# A helical minibinder against bacterial dihydrofolate reductase

The starting design is a 68-residue minibinder that lays two helices against its target, bacterial dihydrofolate reductase.

Target sequence: MIQKTSNVRLSIIVAVDQNNLIGSDLGGLPWKPVQRDKEHFRKYVEGKALLVGRKTFEEMKGWFKSDHMPFVLTRNNQYETGNNAIALNKIEDLFTLAEAKGIKEVVVCGGAEIYEMALNYANLIILTILDDFFDAPRNSKYFATRDELHSMGFKIFKTEKFPQSEKNFVGMSILWLRSDRK

Starting design: DDDDEDEEFLAAFFDTLEFLLEELEEENRGLSPRERRRNRRRFIQDLPEQYIYYYNFWRFLFDDDDDD

The predicted pose of the binder on its target:
């Protein structure tokens, strides 16, 4: 158990290809959008607080709704987030701040470094797996393998499958994993 | 430092991408869905590779148009 005793749930939402590729240190998405995953992401994060890294925050500027309250995890003490986001130096501070604001769940949206830190605290992982292998970009980054997630105590409790279709150029699955940690 | 250079690079990168996207949206104003898709394919063909990745994420967030 992580030493915090917060009532704030930390959830990870992430999409990978068949090699667990998530993207690049340089940002962006190595595949064109898959409509079902796009809809899934938008629906799950609706009305929820988010945690992102600096690069992901820059990419998502202008997209956030007022109830998204983005928390930005960065080592840069001088990073300017604007009025509608909160910069943090340590992931532990997230839980204190979220609790003080009455926030019950924070959803981690990337990038790779933030996913890696969040795995030590996450209660829920919502993992989209695309049914293809995409070309790895420069400085490619990967999410934890399912074996790694299992050894960290995550277990799949729901699986949804969506075959390739006119609107989804590639098939995909959504795996819902939860941890026993409190 | 290295973090400062990364931040400046990212900002310049996104400023450039934002400019290019504004030009694309202006070109697409009033065009049919088919013509807009054609223009977007040409836009992608002309992009440096890393900008394609940023454009993919931008479409993931903001774009509801058809993929071709």

Helix 2 supplies most of the interface. Its Tyr53, Tyr54, Asn56 and Phe57 follow the target loop from Leu26 to Pro33, while its Phe60, Leu61 and Phe62 lie around target Phe41 and Trp63. Helix 1 rests against target Lys55, Glu58 and Glu59.

All structures and binding changes here are computed, not measured. Each mutant is made from, and compared with, the best design so far, called the template.

## The hydrophobic contacts of both helices

The predicted effect of F14H/F60H is strongly unfavorable for binding. No reliable complex emerges. Binder Phe14 ordinarily touches target Glu58 and Glu59, while binder Phe60 nestles among target Leu29, Pro33, Asp37, Lys38 and Phe41. Histidine may be too polar for this partly hydrophobic site.

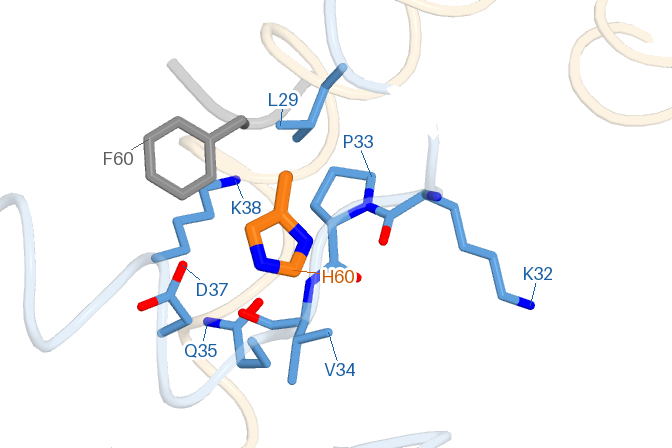
F60H overlaid on the template's pose near target Leu29, Pro33 and Asp37, with the old side chain gray, the new one orange and target residues blue. The close-ups each come from a single predicted structure, whose polar contacts are dashed; the text follows the consensus of the predictions, so the two can differ.

With Y53T/F60D/L61K, the binder's modelled hold on the target loosens greatly. Its placement becomes uncertain. The substitutions remove the rings lying against target Leu29 and put a charge where leucine meets target Met60 and Trp63, so lost hydrophobic packing is a plausible cause.

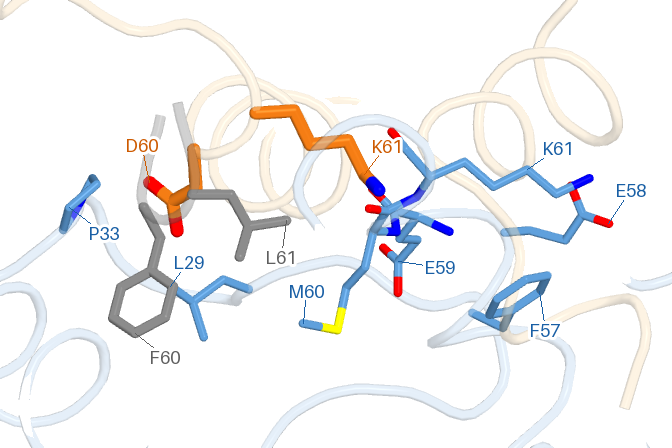
F60D/L61K overlaid on the template's pose near target Leu29, Pro33 and Met60.

When F14H/D67S is introduced into the template, predicted binding holds steady. Binder His14 keeps target Glu59 but loses Glu58, and binder position 67 makes no lasting contact either way. This tolerance points to F60H as the likely trouble in the first mutant. The starting design remains the template.

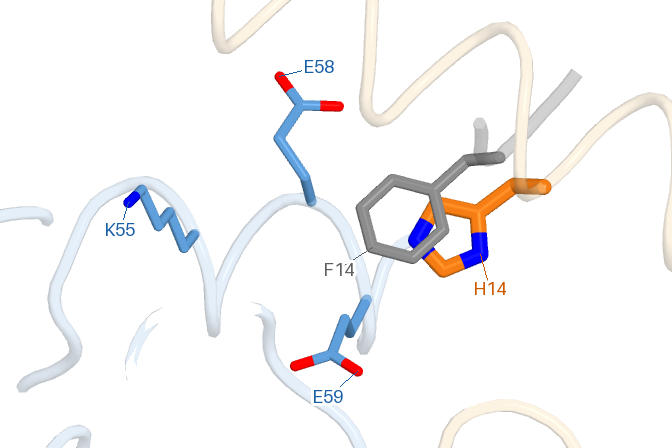
F14H beside target Lys55, Glu58 and Glu59.

Computed binding with Q50E/Y54F/F60Y holds. Binder Glu50 gives up glutamine's contacts with target Leu26 and Gly27, and binder Phe54 loses the hydrogen bond to the Leu26 backbone. Binder Tyr60, however, retains the ring's packing and hydrogen-bonds to target Asp37. Gain and loss may cancel, and the mutant is not retained.

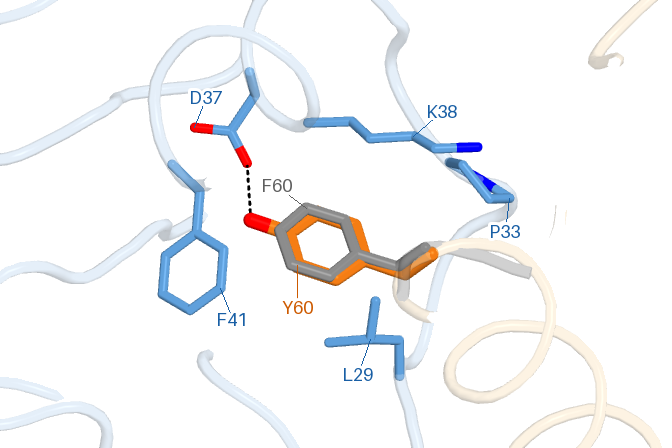
F60Y among target Leu29, Pro33, Asp37, Lys38 and Phe41.

## Helix 2, from target Leu26 to Trp63

Put simply, E49Q/Q50R is predicted to make this binder stick much more tightly. Binder Gln49 lies against target Leu26 and Pro137, where glutamate has no steady partner. Binder Arg50 hydrogen-bonds to the backbone of target Leu26, replacing glutamine's bond to Gly27. The pose also shifts: binder Glu7, Leu10 and Phe14 lose contacts, while binder Phe19 settles onto target Arg54, Lys55 and Glu58.

Less negative charge and more hydrogen-bond donors may suit the loop's backbone carbonyls, although neither substitution is tested alone. This mutant becomes the template.

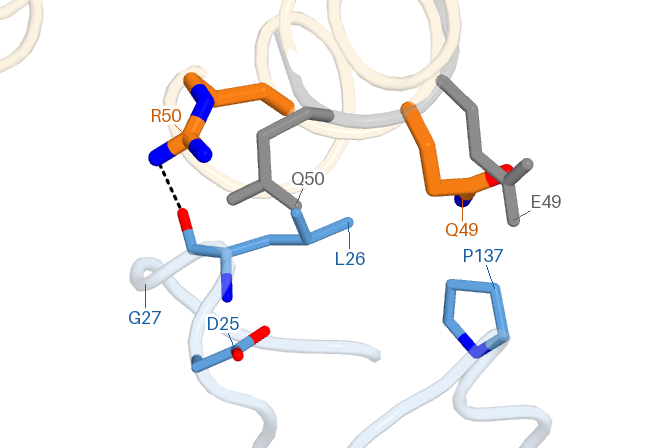
E49Q/Q50R beside target Asp25, Leu26, Gly27 and Pro137.

As for Q49M/L61M, predicted binding is essentially unaffected. Binder Met49 keeps target Pro137 but loses Leu26, while binder Met61 preserves leucine's contacts and also reaches target Phe41. A flexible hydrophobic chain seems acceptable at both sites, but the template stays unchanged.

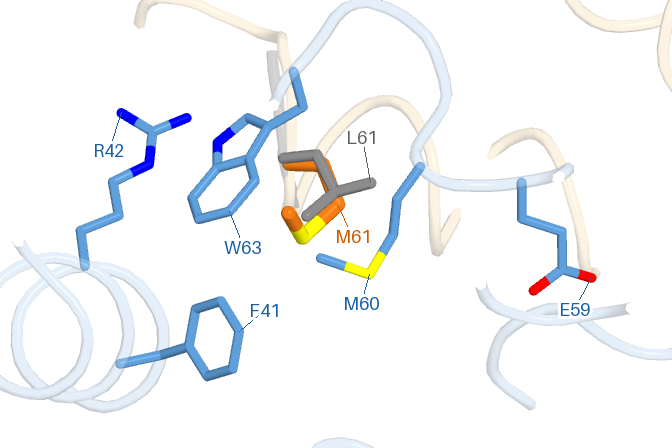
L61M near target Phe41, Arg42, Met60 and Trp63.

## The salt bridges and the aromatic center

The computed effect of E23Q/D46Q is strongly unfavorable for binding. In the template, binder Glu23 forms a salt bridge with target Arg54, and binder Asp46 with target Arg138. Neither neutral amide keeps a steady contact, and the pose shifts, pulling binder Phe19 from its site. One or both charge pairs probably help position this template.

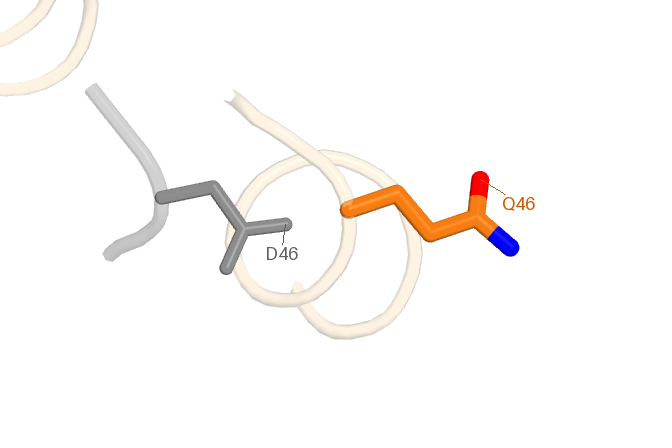
D46Q, with the template binder overlaid on the new pose and no target residue close enough to draw.

With D46G/F62I, the predicted hold on the target loosens sharply. No dependable pose remains. Glycine cannot pair with target Arg138 and may destabilize helix 2, while branched isoleucine may fit poorly where phenylalanine covers target Gly62 and Trp63.

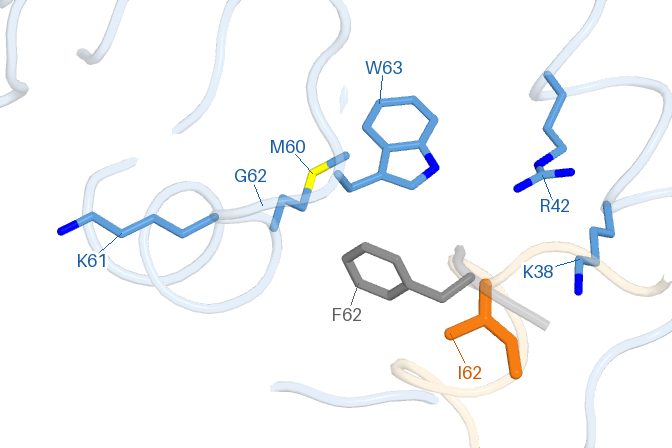
F62I near target Arg42, Gly62 and Trp63.

When E23V/F60R enters the template, modelled binding declines steeply. The binder cannot be placed reliably. Valine removes the charge facing target Arg54, and arginine brings a positive charge to the ring's site beside target Leu29 and Lys38. Either could contribute.

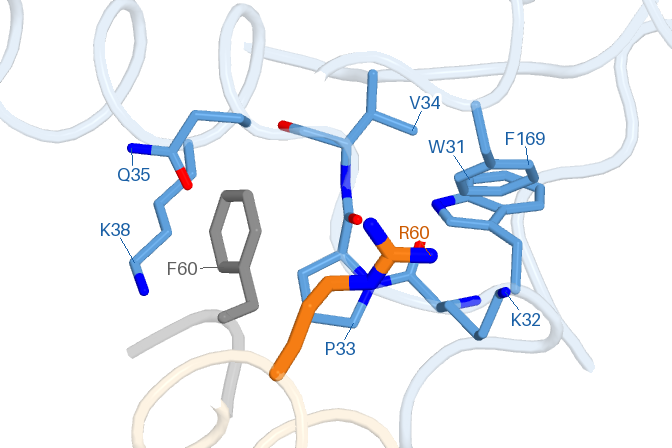
F60R overlaid on the template's pose near target Trp31, Pro33 and Lys38.

Predicted binding with R50E/F60D worsens greatly. The complex is too uncertain to supply new contacts. Chemically, glutamate lacks arginine's side-chain donors for the backbone of target Leu26, and aspartate replaces a packed ring with a charge that target Asp37 may repel.

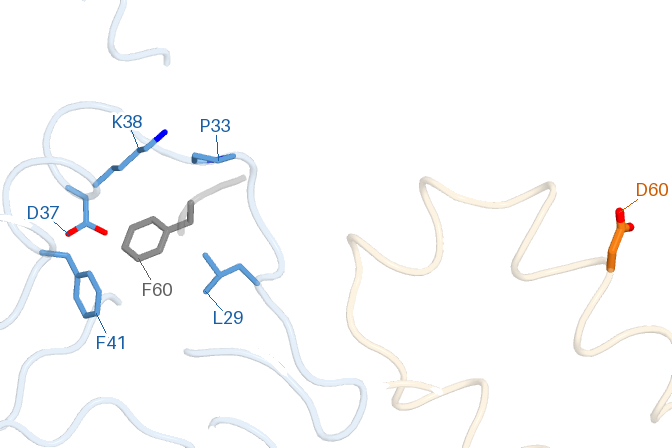
F60D overlaid on the template's pose among target Leu29, Asp37, Lys38 and Phe41.

F19L/N56D/R59Q is expected to make the binder stick far less tightly. No clear binding mode appears. Leucine offers less surface than binder Phe19 to target Arg54 and Tyr79, and glutamine shortens the chain lying on target Pro33. Binder Asn56 hydrogen-bonds to the backbone of target Leu29 and Trp31, a role that aspartate, lacking the amide donor, may be unable to fill.

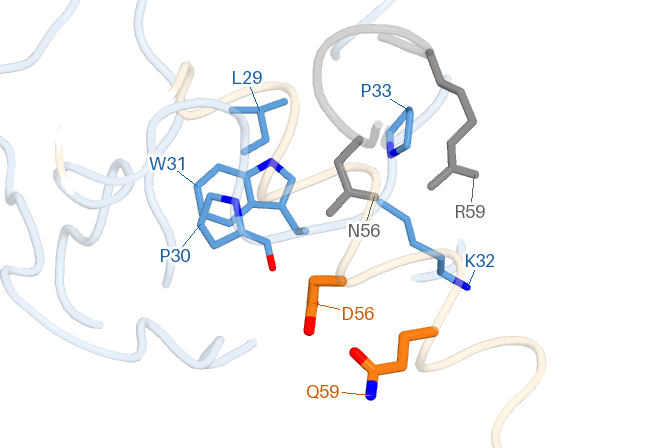
N56D/R59Q overlaid on the template's pose along target Leu29 to Pro33.

In the case of E23Y/D68N, computed binding suffers badly. Binder Tyr23 loses the salt bridge to target Arg54 and finds no replacement. Binder Phe19 loses its packing too, and contact moves back to binder Glu7, Leu10 and Phe14. Since binder position 68 has no stable partner before or after, E23Y is the likelier cause in this template.

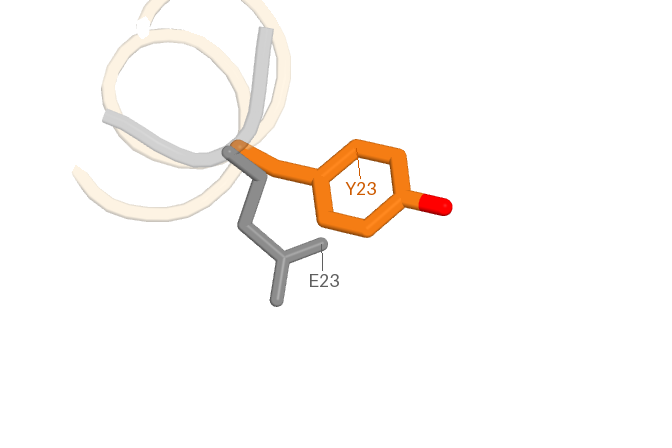
E23Y, with the template binder overlaid on the new pose and no target residue close enough to draw.

## The loops around target Leu29 and Trp63, and the helix at Arg54

The modelled effect of F19W/E23I/Y53R is strongly unfavorable for binding. Binder Trp19 only grazes target Glu59, and binder Ile23 leaves target Arg54. Binder Arg53 keeps the backbone hydrogen bond with target Leu29 but loses tyrosine's contacts with target Asp135 and Pro137. With losses on both helices, no single substitution can be blamed.

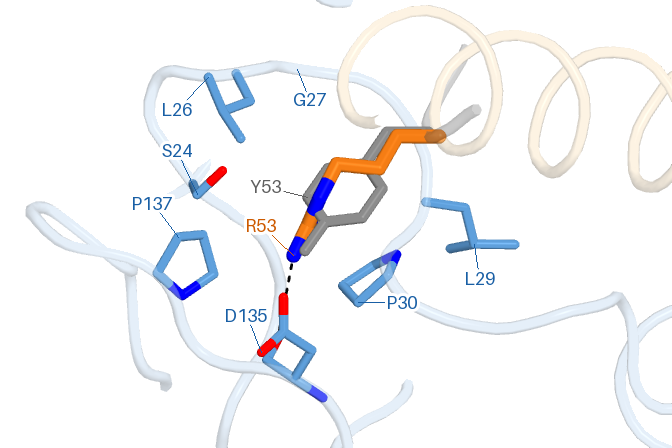
Y53R near target Leu26, Leu29, Pro30, Asp135 and Pro137.

With F19Y/N56Y/F60M, the binder's computed hold loosens greatly. Its position is poorly defined, so contacts offer no explanation. Tyrosine may be too bulky for asparagine's place against target Leu29 and Trp31, and methionine lacks the flat ring that meets target Phe41. The added hydroxyl at binder position 19 cannot be judged separately.

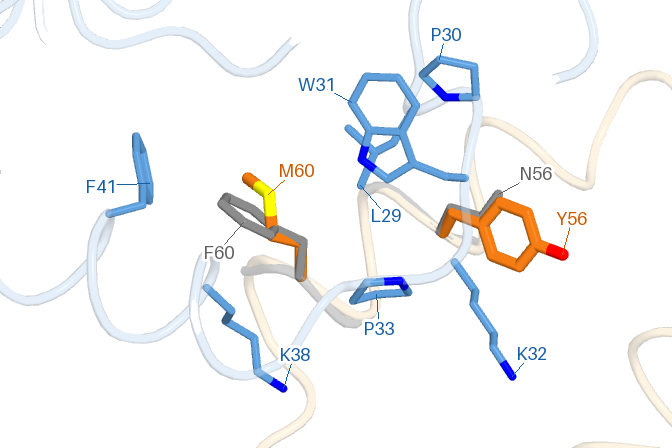
N56Y/F60M near target Leu29, Trp31, Pro33 and Phe41.

When L61Y/F62H is introduced, predicted binding declines sharply. No trustworthy pose results. Both original side chains lie against target Trp63. Tyrosine may crowd a space that accepts leucine or methionine, and histidine makes the neighboring surface more polar.

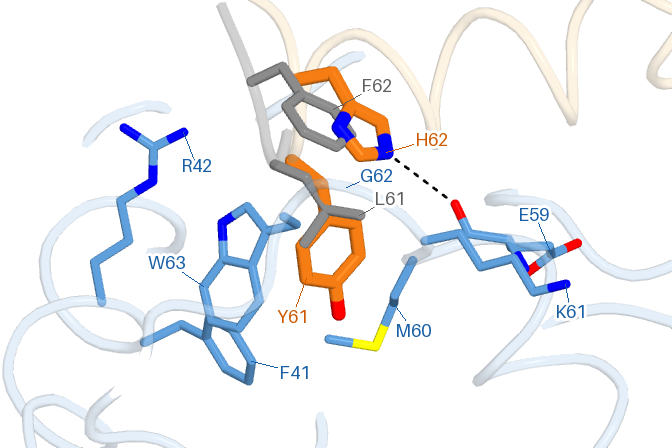
L61Y/F62H near target Phe41, Met60, Gly62 and Trp63.

Predicted binding with T16L/Y53L/F60Y improves. Binder Leu16 rests against target Glu58 and Glu59, which threonine only brushes. Binder Leu53 loses tyrosine's hydrogen bond to target Asp135 but keeps the backbone bond with Leu29 and adds contact with Leu26. Binder Tyr60 again hydrogen-bonds to target Asp37. Elsewhere, binder Gln49 and Tyr54 gain bonds to the backbone of target Arg138 and Glu59, respectively.

Closer packing and added hydrogen bonds plausibly work together, and all three substitutions are carried into the new template.

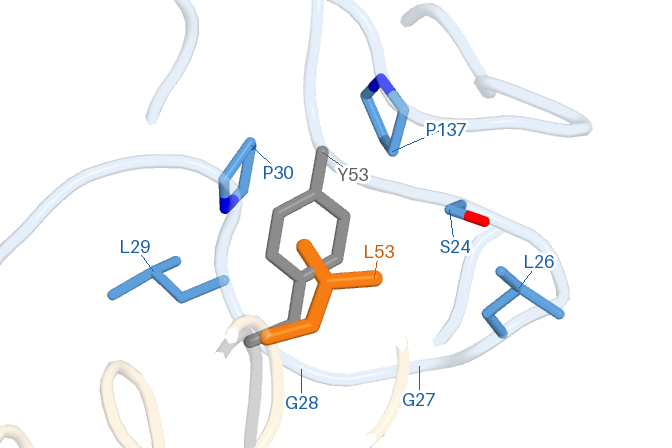
Y53L beside target Leu26, Gly28, Leu29, Pro30 and Pro137.

Put simply, N56D/F62W is predicted to make the binder stick far less tightly. Binder Asp56 loses contact with target Leu29, Trp31 and Lys32, and binder Trp62 with target Gly62 and Trp63. Binder Gln49, Arg50 and Leu53 also shed contacts, suggesting that the new charge, the larger ring or both unsettle much of helix 2.

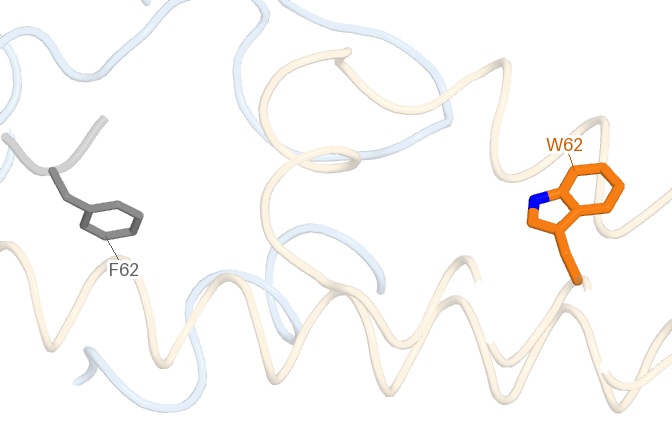
F62W, with the template binder overlaid on the new pose and no target residue close enough to draw.

As for E23Y/F62M, modelled binding is essentially unaffected. Binder Met62 covers the same target residues as phenylalanine. Binder Tyr23 now lies against target Arg54 and Lys55, while binder Glu26 takes over the Arg54 salt bridge and hydrogen-bonds to target Asn76. This compensation may explain the contrast with E23Y/D68N: a substitution's effect can depend on the surrounding sequence. The template is kept.

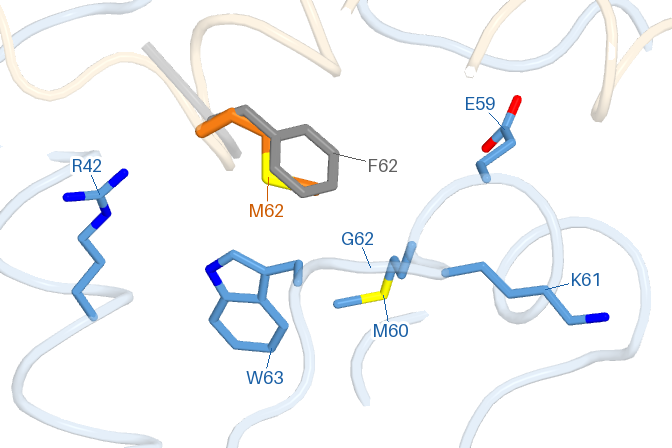
F62M near target Arg42, Met60, Gly62 and Trp63.

## What the target wants from a binder

The best design carries T16L/E49Q/Q50R/Y53L/F60Y. Its interface is modelled with confidence, and its predicted binding is far better than the starting design's.

Final design: DDDDEDEEFLAAFFDLLEFLLEELEEENRGLSPRERRRNRRRFIQDLPQRYILYYNFWRYLFDDDDDD

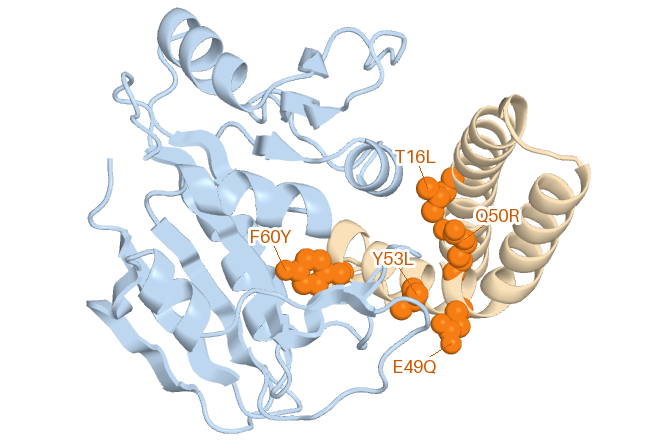
The final complex, with the target pale blue, the binder pale orange and side chains that differ from the start as orange spheres.

The predictions favor a helix 2 that combines hydrophobic packing with hydrogen bonds to the target's backbone. Binder Gln49, Arg50 and Asn56 supply donors, binder Leu53 and Phe57 cover the loop around target Leu29, and binder Asp46 pairs with target Arg138. Binder position 60 suits phenylalanine or tyrosine, 61 leucine or methionine, and 62 phenylalanine or methionine. On helix 1, they favor Leu16 and Phe19 against the target helix, with an acidic side chain within reach of target Arg54.

They disfavor charge or histidine at binder position 60, aspartate or tyrosine at 56, added bulk or polarity at 61 and 62, and leaving the target's Arg54 and Arg138 without acidic partners. Because the substitutions come in groups, these individual preferences remain inferences.